Fitting a nanobody to the strands of a nitrite reductase subunit

A surface that mixes hydrophobic side chains, exposed backbone and charged residues sets a binder several tasks at once: it must cover the nonpolar patch while giving partners to the polar groups it takes out of water. Such a site was presented by the target here, the small subunit of an assimilatory nitrite reductase (NAD(P)H) from Pseudomonadota. The binder was a nanobody of 124 residues. All structures came from models, and all effects on binding were predicted from them, not measured.

Target sequence: MSNLATDYPAETTPAHHEDWLPIGHLDDIPRQGARVVARPEGDDIAIFRTADDALFAIGNRCPHQGGPLDQGLVHGHRVTCPLHGWRIQLEQGEAVAPDQGCVPRFPIRRDDRGNLYVRLTPVDAVKDAPET

Starting nanobody: QVQLVESGGGLVQAGGSLKVSCAASGRTIRYYTVAWFRQAPGKEREFVSGISRGGSTDYADSVKGRFTISRDNTKNTVSLQMDSLKPEDTAVYYCAAVLLSLSSLRPEDRWVYWGQGTQVTVSS

Predicted starting complex, target first:
């Protein structure tokens, strides 16, 4: 037994320590649907696939009263929460007027083979970074 | 990134029992959907059993009632208890894992992480 099996960090370039987490494949997510990824802390992340194959990763708890967004109806780039019908705009993670509130957003990408990757640190740590 | 290592394979007589285990390192296995696959010589790799992160299980028809999949998040393992073994169960057994939740189990090419396999041989 050699330690070569445990030296994986030394084999990655520093530029690729971006904490992209492999989560699965595009075909695992139905169009106009979602699947979830658990986090060590915080709510699950819902990964949405729209009819036009856009991908969005947002916190899975509706800002209203915590409804599971992954079970909501997806139309266009919005999801309708199953509890009280709040609509969340997937690109911004924000409730559509007249509703209010937001969910965290997470970086997501796919490669040429359809493999999916997410980062567990939200992209919008400061809501509406100053629109100065 | 999770790394998976299978253990517990060996030689057993038909009608006997064996437990194979899949140990994870690098990340905790509790967040993963995990499955066992097996491959006999000259055959395609086939699904054996799977367990979701929430504990829901599924089994291939050929092993239902004889095999039991379980997870132990404290030991960071997923195990397959194999009872009433038959010569047809002879194969290399692999564990595989994926983070994304699945509504149903997927063909082998949709699993992200794979172990190296452990040999199970059932003598008649």
């Amino acid at each position: 037994m050699s330690n070569l099996a445990t030296d994986y960090p030394a084999e990655t370039t520093p530029a690729h320590h971006e904490d992209w987490l492999p989560i699965g494949h595009l075909d695992d997510i139905p169009r106009q649907g979602a699947r979830v990824v658990a986090r060590p802390e915080g709510d699950d992340i819902a990964i949405f696939r729209t009819a036009d194959d856009a991908l969005f990763a947002i916190g899975n708890r509706c800002p209203h009263q915590g409804g599971p967004l992954d079970q909501g109806l997806v139309h266009g780039h919005r999801v309708t929460c199953p509890l009280h019908g709040w609509r969340i705009q997937l690109e911004q993670g924000e409730a559509v007027a007249p509703d209010q509130g937001c969910v965290p957003r997470f970086p997501i990408r796919r490669d040429d083979r359809g493999n999916l990757y997410v980062r567990l640190t939200p992209v919008d740590a400061v809501k509406d970074a100053p629109e100065t | 990134q999770v790394q998976l290592v299978e253990s517990g394979g060996g030689l057993v007589q038909a009608g006997g029992s064996l437990k194979v285990s899949c140990a994870a390192s690098g990340r905790t296995i509790r967040y993963y959907t995990v499955a066992w696959f097996r491959q006999a010589p000259g055959k395609e790799r086939e699904f054996v059993s799977g367990i979701s992160r929430g504990g829901s299980t599924d089994y291939a028809d050929s092993v239902k009632g004889r095999f039991t999949i379980s997870r132990d998040n404290t030991k960071n393992t997923v195990s397959l208890q194999m009872d009433s073994l038959k010569p047809e169960d002879t194969a290399v057994y692999y564990c595989a894992a994926v983070l994304l939740s699945l509504s149903s189990l997927r063909p082998e090419d949709r699993w992200v992480y794979w172990g190296q396999g452990t040999q199970v041989t059932v003598s008649s």

Numbering ran sequentially along each chain, not by an antibody scheme. In the starting model, the binder's CDR3 loop made backbone hydrogen bonds with target strand residues I23 and V36, while CDR1 and CDR2 met the target loop around A38. Each step made a substitution in the best design so far, called the incumbent.

Step 1 was L100F. The binder's L100, in CDR3, shared a backbone hydrogen bond with target I23 and nestled among I23, G24, I29, R35 and I47. The variant was a poorer predicted binder. It had no reliably modelled pose, though a rigid ring may have fitted this largely aliphatic pocket less well than leucine.

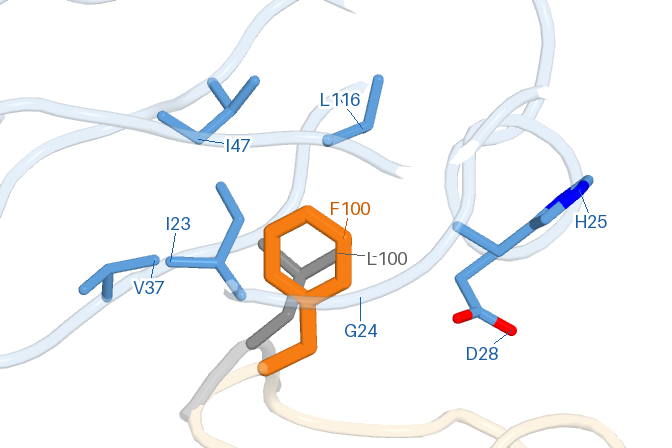
L100F, with the old side chain in gray, the new one in orange and target residues, including I23, V37 and I47, in blue. Here and below, any dashes link polar atoms that lie close in one sampled model; the discussion ignores those that don't recur across predictions.

Step 2, R106N, replaced a CDR3 arginine that had no lasting contact with the target. Predicted affinity was essentially unchanged, and the incumbent stayed. Asparagine found no steady partner either, suggesting that this side chain contributed little.

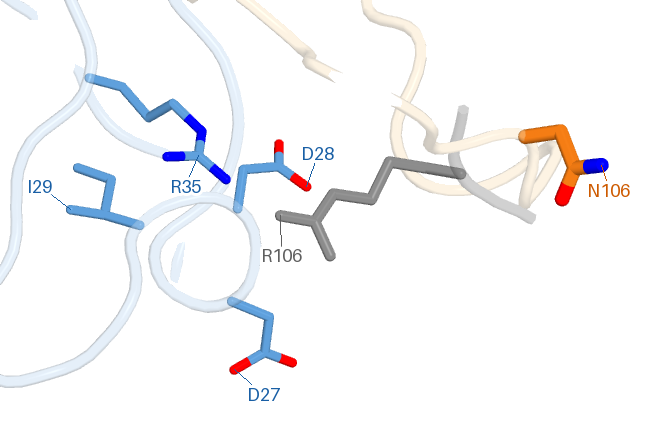
R106N with target D27, D28, I29 and R35.

Step 3, L100T, exchanged the leucine lying against target I23, I29 and I47 for threonine. The predicted loss was large, and the binder's placement became uncertain. Threonine, shorter and partly polar, probably left hydrophobic surface uncovered.

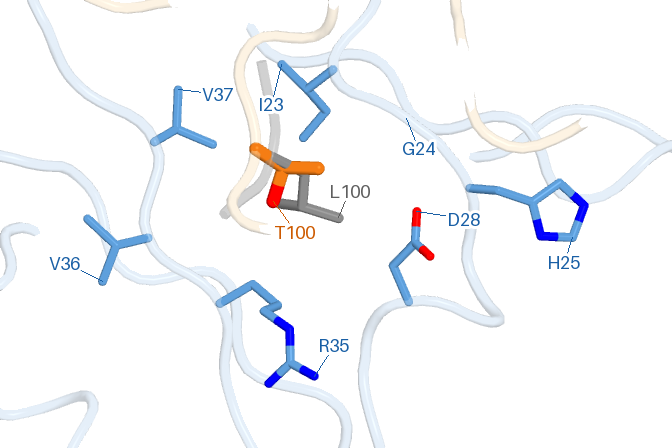
L100T with target I23, G24, R35 and V37.

Step 4 was R53K in CDR2, where arginine touched target A38 and formed a salt bridge with D44. The predicted effect was about neutral, so arginine was kept. Lysine instead hydrogen-bonded to the backbone of target V36, while binder S101 lost its bonds to V36 and binder L100 lost touch with target I47. These contacts did not readily explain the even result, but the particular salt bridge appeared dispensable.

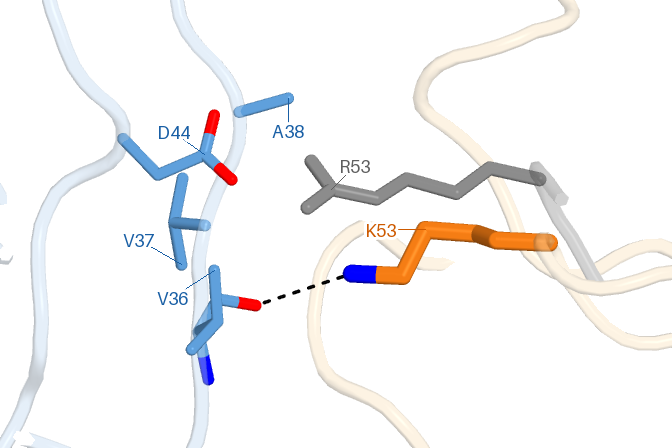
R53K with target V36, A38 and D44.

Step 5, Y31K, altered the CDR1 tyrosine resting on target loop residues A38, R39 and P40. Predicted affinity was lower, and no dependable pose emerged. A positive charge may have been unwelcome beside target R39 and its nonpolar neighbours.

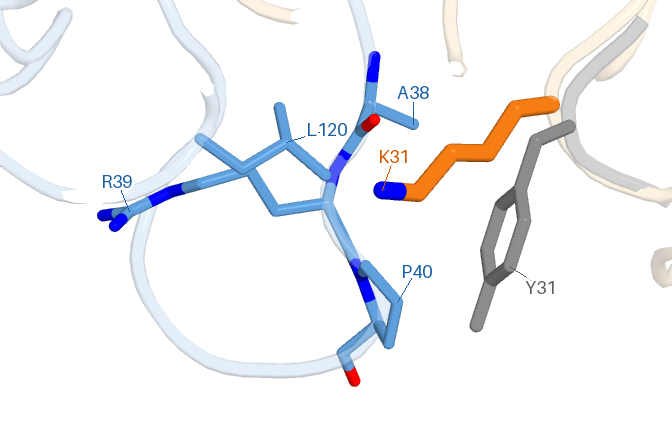
Y31K, laid onto the earlier design's pose, with target A38, R39 and P40.

Step 6, L100N, put an amide in place of the leucine that contacted target I23, I29 and I47. This gave a much poorer predicted binder, whose position could not be settled. Asparagine is close to leucine in size and branching, so the likely cost was burying a polar group among isoleucines.

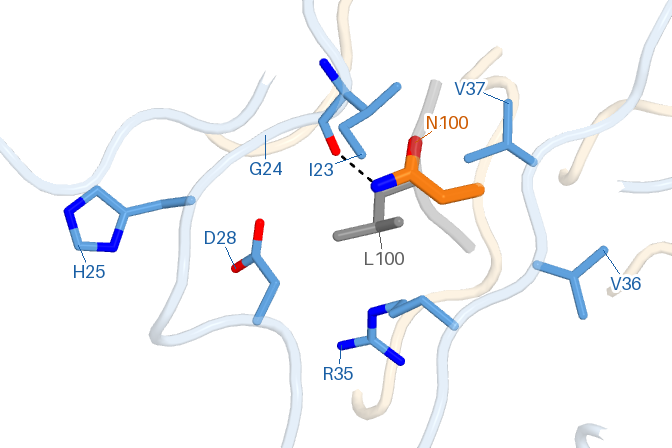
L100N with target I23, G24, R35 and V37.

Step 7 was T28P, at a CDR1 threonine with no stable target contact. The result was a predicted gain, and the variant became the incumbent. Proline made no stable contact either, so the contacts offered no explanation. Its ring restricts the backbone and may have steadied the loop.

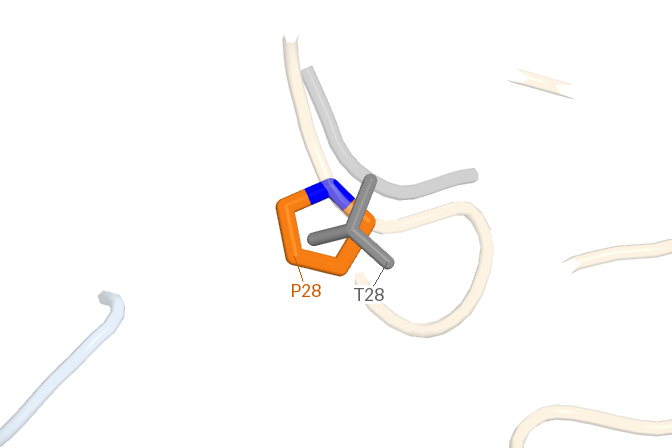
T28P, with no target residue near enough to be drawn.

Step 8, L100I, moved the branch point of the side chain held by target I23, G24, I29, R35 and I47. The predicted effect was negative. Isoleucine kept the backbone bond to target I23 but traded contacts with G24 and I47 for D28 and V37. Because the two residues are isomers, shape seemed to matter as well as hydrophobicity.

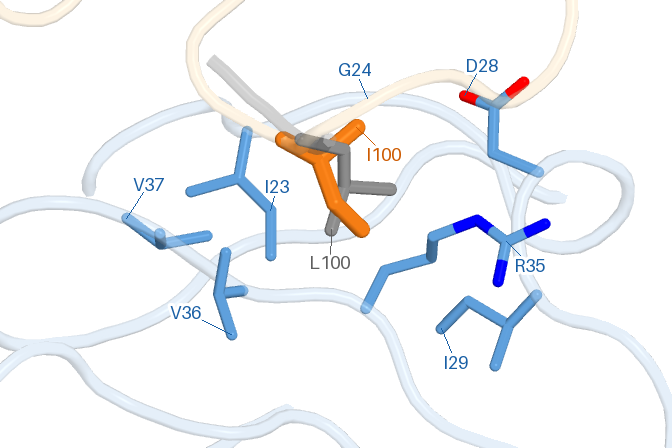
L100I with target I23, D28, I29, R35 and V37.

Step 9, R53E, reversed the charge of the residue that touched target A38 and paired with D44. Predicted affinity was lower, and the model gave no trustworthy arrangement. Since lysine had been tolerated, repulsion between glutamate and target D44 was a plausible cause.

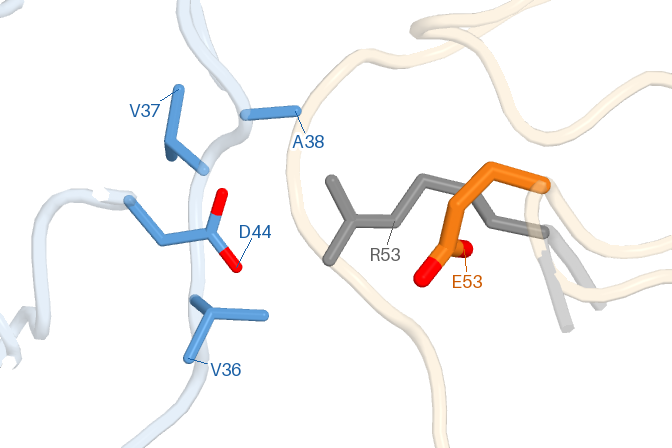
R53E with target V36, A38 and D44.

Step 10 was S101W in CDR3. Serine had bonded to the backbone of target V36 through both its own backbone and its hydroxyl. A large predicted loss followed, with the pose unresolved. Tryptophan lacks that hydroxyl and was probably too bulky to lie so near the strand.

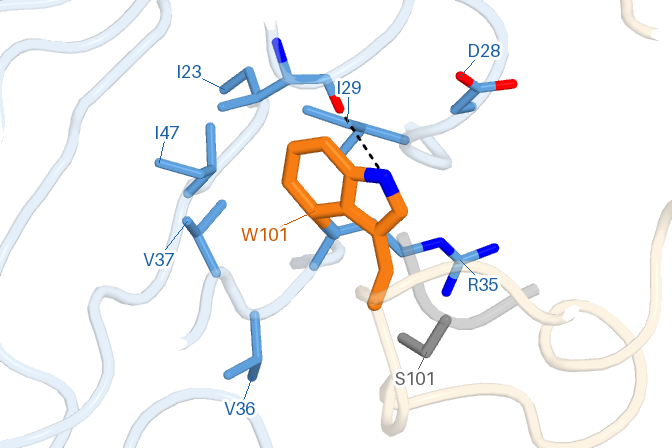
S101W with target R35, V36 and V37.

Step 11, Y113S, removed a CDR3 ring that only grazed target P22 in the incumbent. The variant was a far poorer predicted binder and could not be placed with confidence. So slight a contact hardly explained the result; the tyrosine may have supported the base of CDR3.

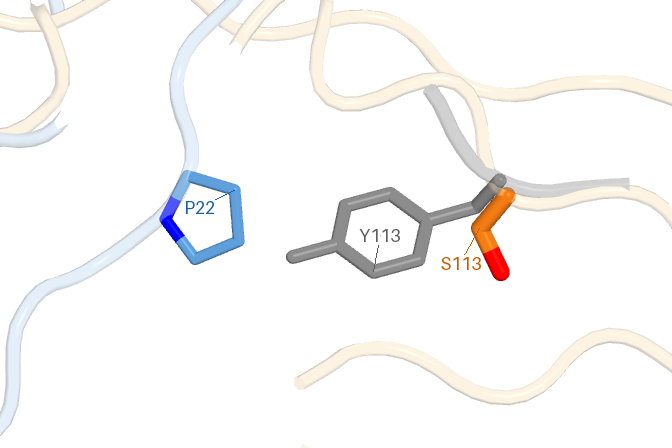
Y113S, laid onto the earlier design's pose, with target P22.

Step 12, Y31L, put an aliphatic side chain where tyrosine lay on target A38, R39 and P40. The predicted gain was large, and this design, carrying T28P+Y31L, became the incumbent. Leucine touched the same residues, and the binder's R30 gained a hydrogen bond to the backbone of target P40. The smaller side chain may have let the two loops settle closer together.

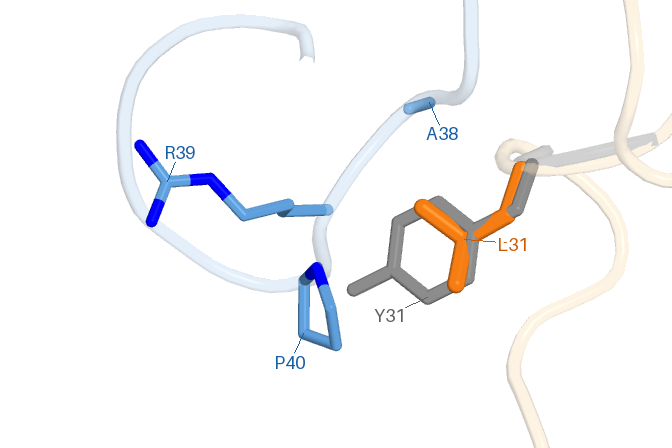
Y31L with target A38, R39 and P40.

Step 13, L31F, exchanged that leucine, against target A38, R39 and P40, for phenylalanine. Predicted affinity was much lower. The ring reached the same residues, but binder R30 lost its bond to target P40. Both aromatic residues lacked this bond, which pointed to the ring, more than tyrosine's hydroxyl, as the obstacle.

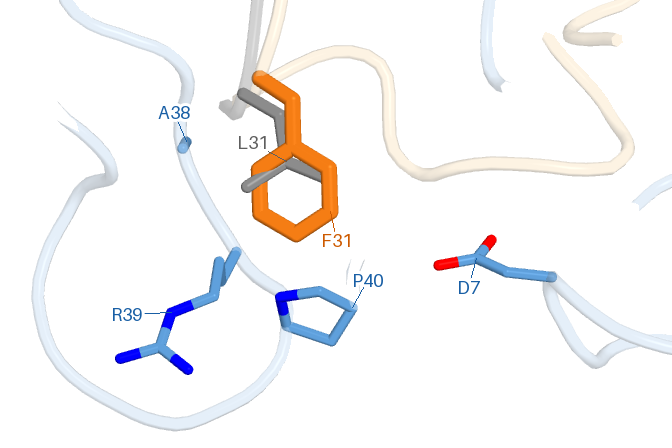
L31F with target D7, A38, R39 and P40.

Step 14 applied L100F to the new incumbent, whose leucine still met target I23, G24, I29, R35 and I47. The predicted effect was strongly negative. Phenylalanine kept those contacts and the backbone bond, and added target D28, V37 and L116, while the backbone of binder S101 gained a bond to target R35. The wider contacts did not account for the loss, although crowding might have.

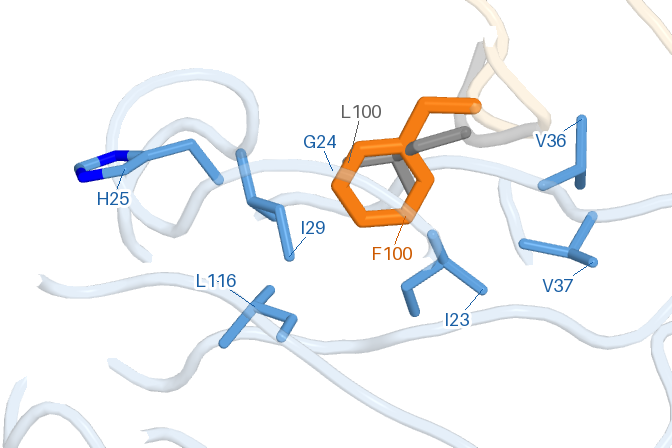
L100F with target I23, I29, V37 and L116.

Step 15, L99G, removed a CDR3 side chain that covered target L21, I23 and V37. The predicted loss was large, and no clear binding geometry remained. Glycine presumably both uncovered this hydrophobic patch and loosened the loop.

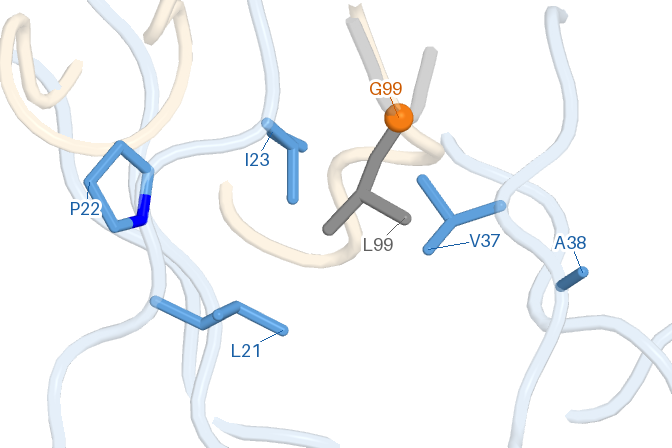
L99G, laid onto the earlier design's pose, with target L21, I23 and V37.

Step 16, L100Y, substituted tyrosine for the leucine seated among target I23, I29 and I47. Predicted affinity was far lower, and the pose was in doubt. Tyrosine probably combined the bulk of phenylalanine with the cost of burying a hydroxyl.

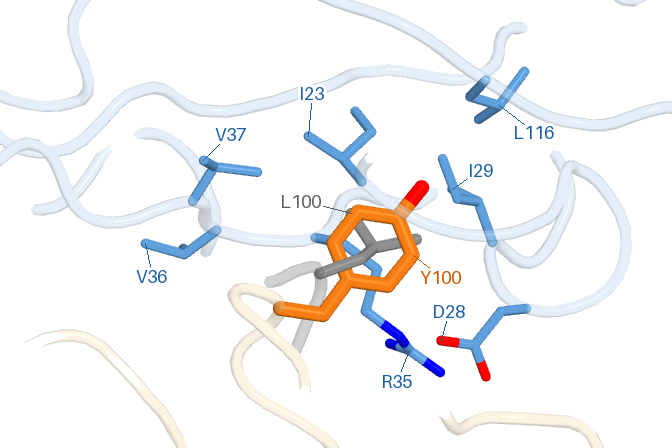
L100Y with target I23, I29, R35 and L116.

Step 17 was V98S, at a CDR3 valine that only brushed target I23 and G24. The variant was a much poorer predicted binder. Serine still skimmed I23, but binder L99 lost target I23, and binder L100 exchanged target G24 and I29 for D28. Binder Y113 gained a hydrogen bond to the backbone of target P22. Valine had probably helped to position the neighbouring leucines.

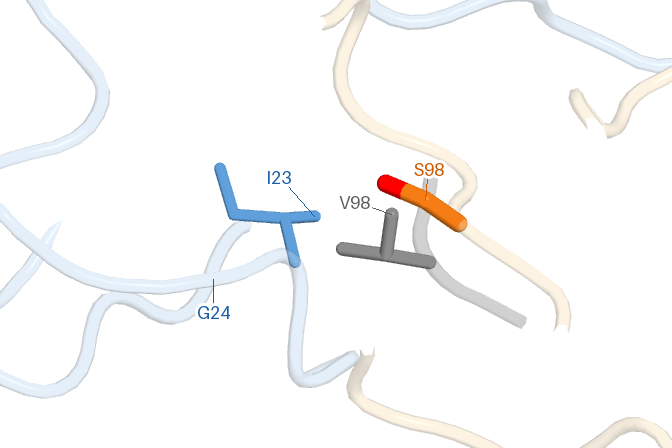
V98S with target I23 and G24.

The best design overall was therefore T28P+Y31L, a far better predicted binder than the starting nanobody, with a confidently modelled interface.

Final sequence: QVQLVESGGGLVQAGGSLKVSCAASGRPIRLYTVAWFRQAPGKEREFVSGISRGGSTDYADSVKGRFTISRDNTKNTVSLQMDSLKPEDTAVYYCAAVLLSLSSLRPEDRWVYWGQGTQVTVSS

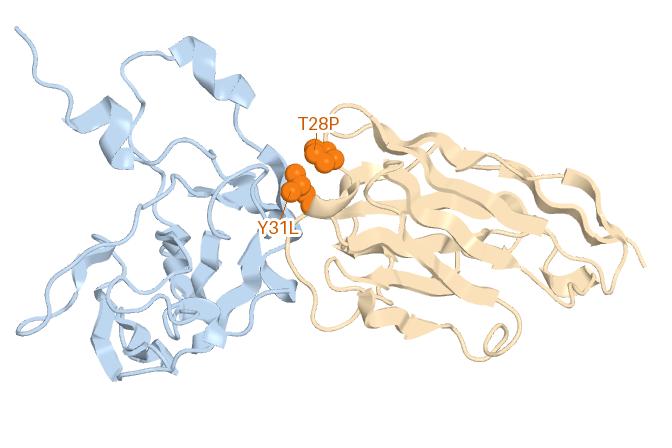
The whole final complex, with the target in pale blue, the binder in pale orange and the side chains from T28P+Y31L as orange spheres.

For this target, the predictions favored a hydrophobic CDR3 segment laid against the strands. Binder L99 covered target L21, I23 and V37, while binder L100 occupied the pocket by target I23, I29 and I47, where leucine outperformed its isomer and every polar or aromatic replacement tried. The small S101 bonded to the backbone of target V36 and did not tolerate tryptophan. Nearby, binder L102 met target D28, binder S103 bonded to target R35, and binder R110 paired with target D27 and D28, although none of these was tested.

Beside the target's A38 to P40 loop, the predictions favored leucine at binder position 31 over a ring or lysine, with proline at binder position 28 apparently helping indirectly. Binder position 53, near target D44, suited a positive side chain better than a negative one. The models also argued against stripping the side chain from L99, or reducing V98 or Y113 to serine, however lightly those two touched the target.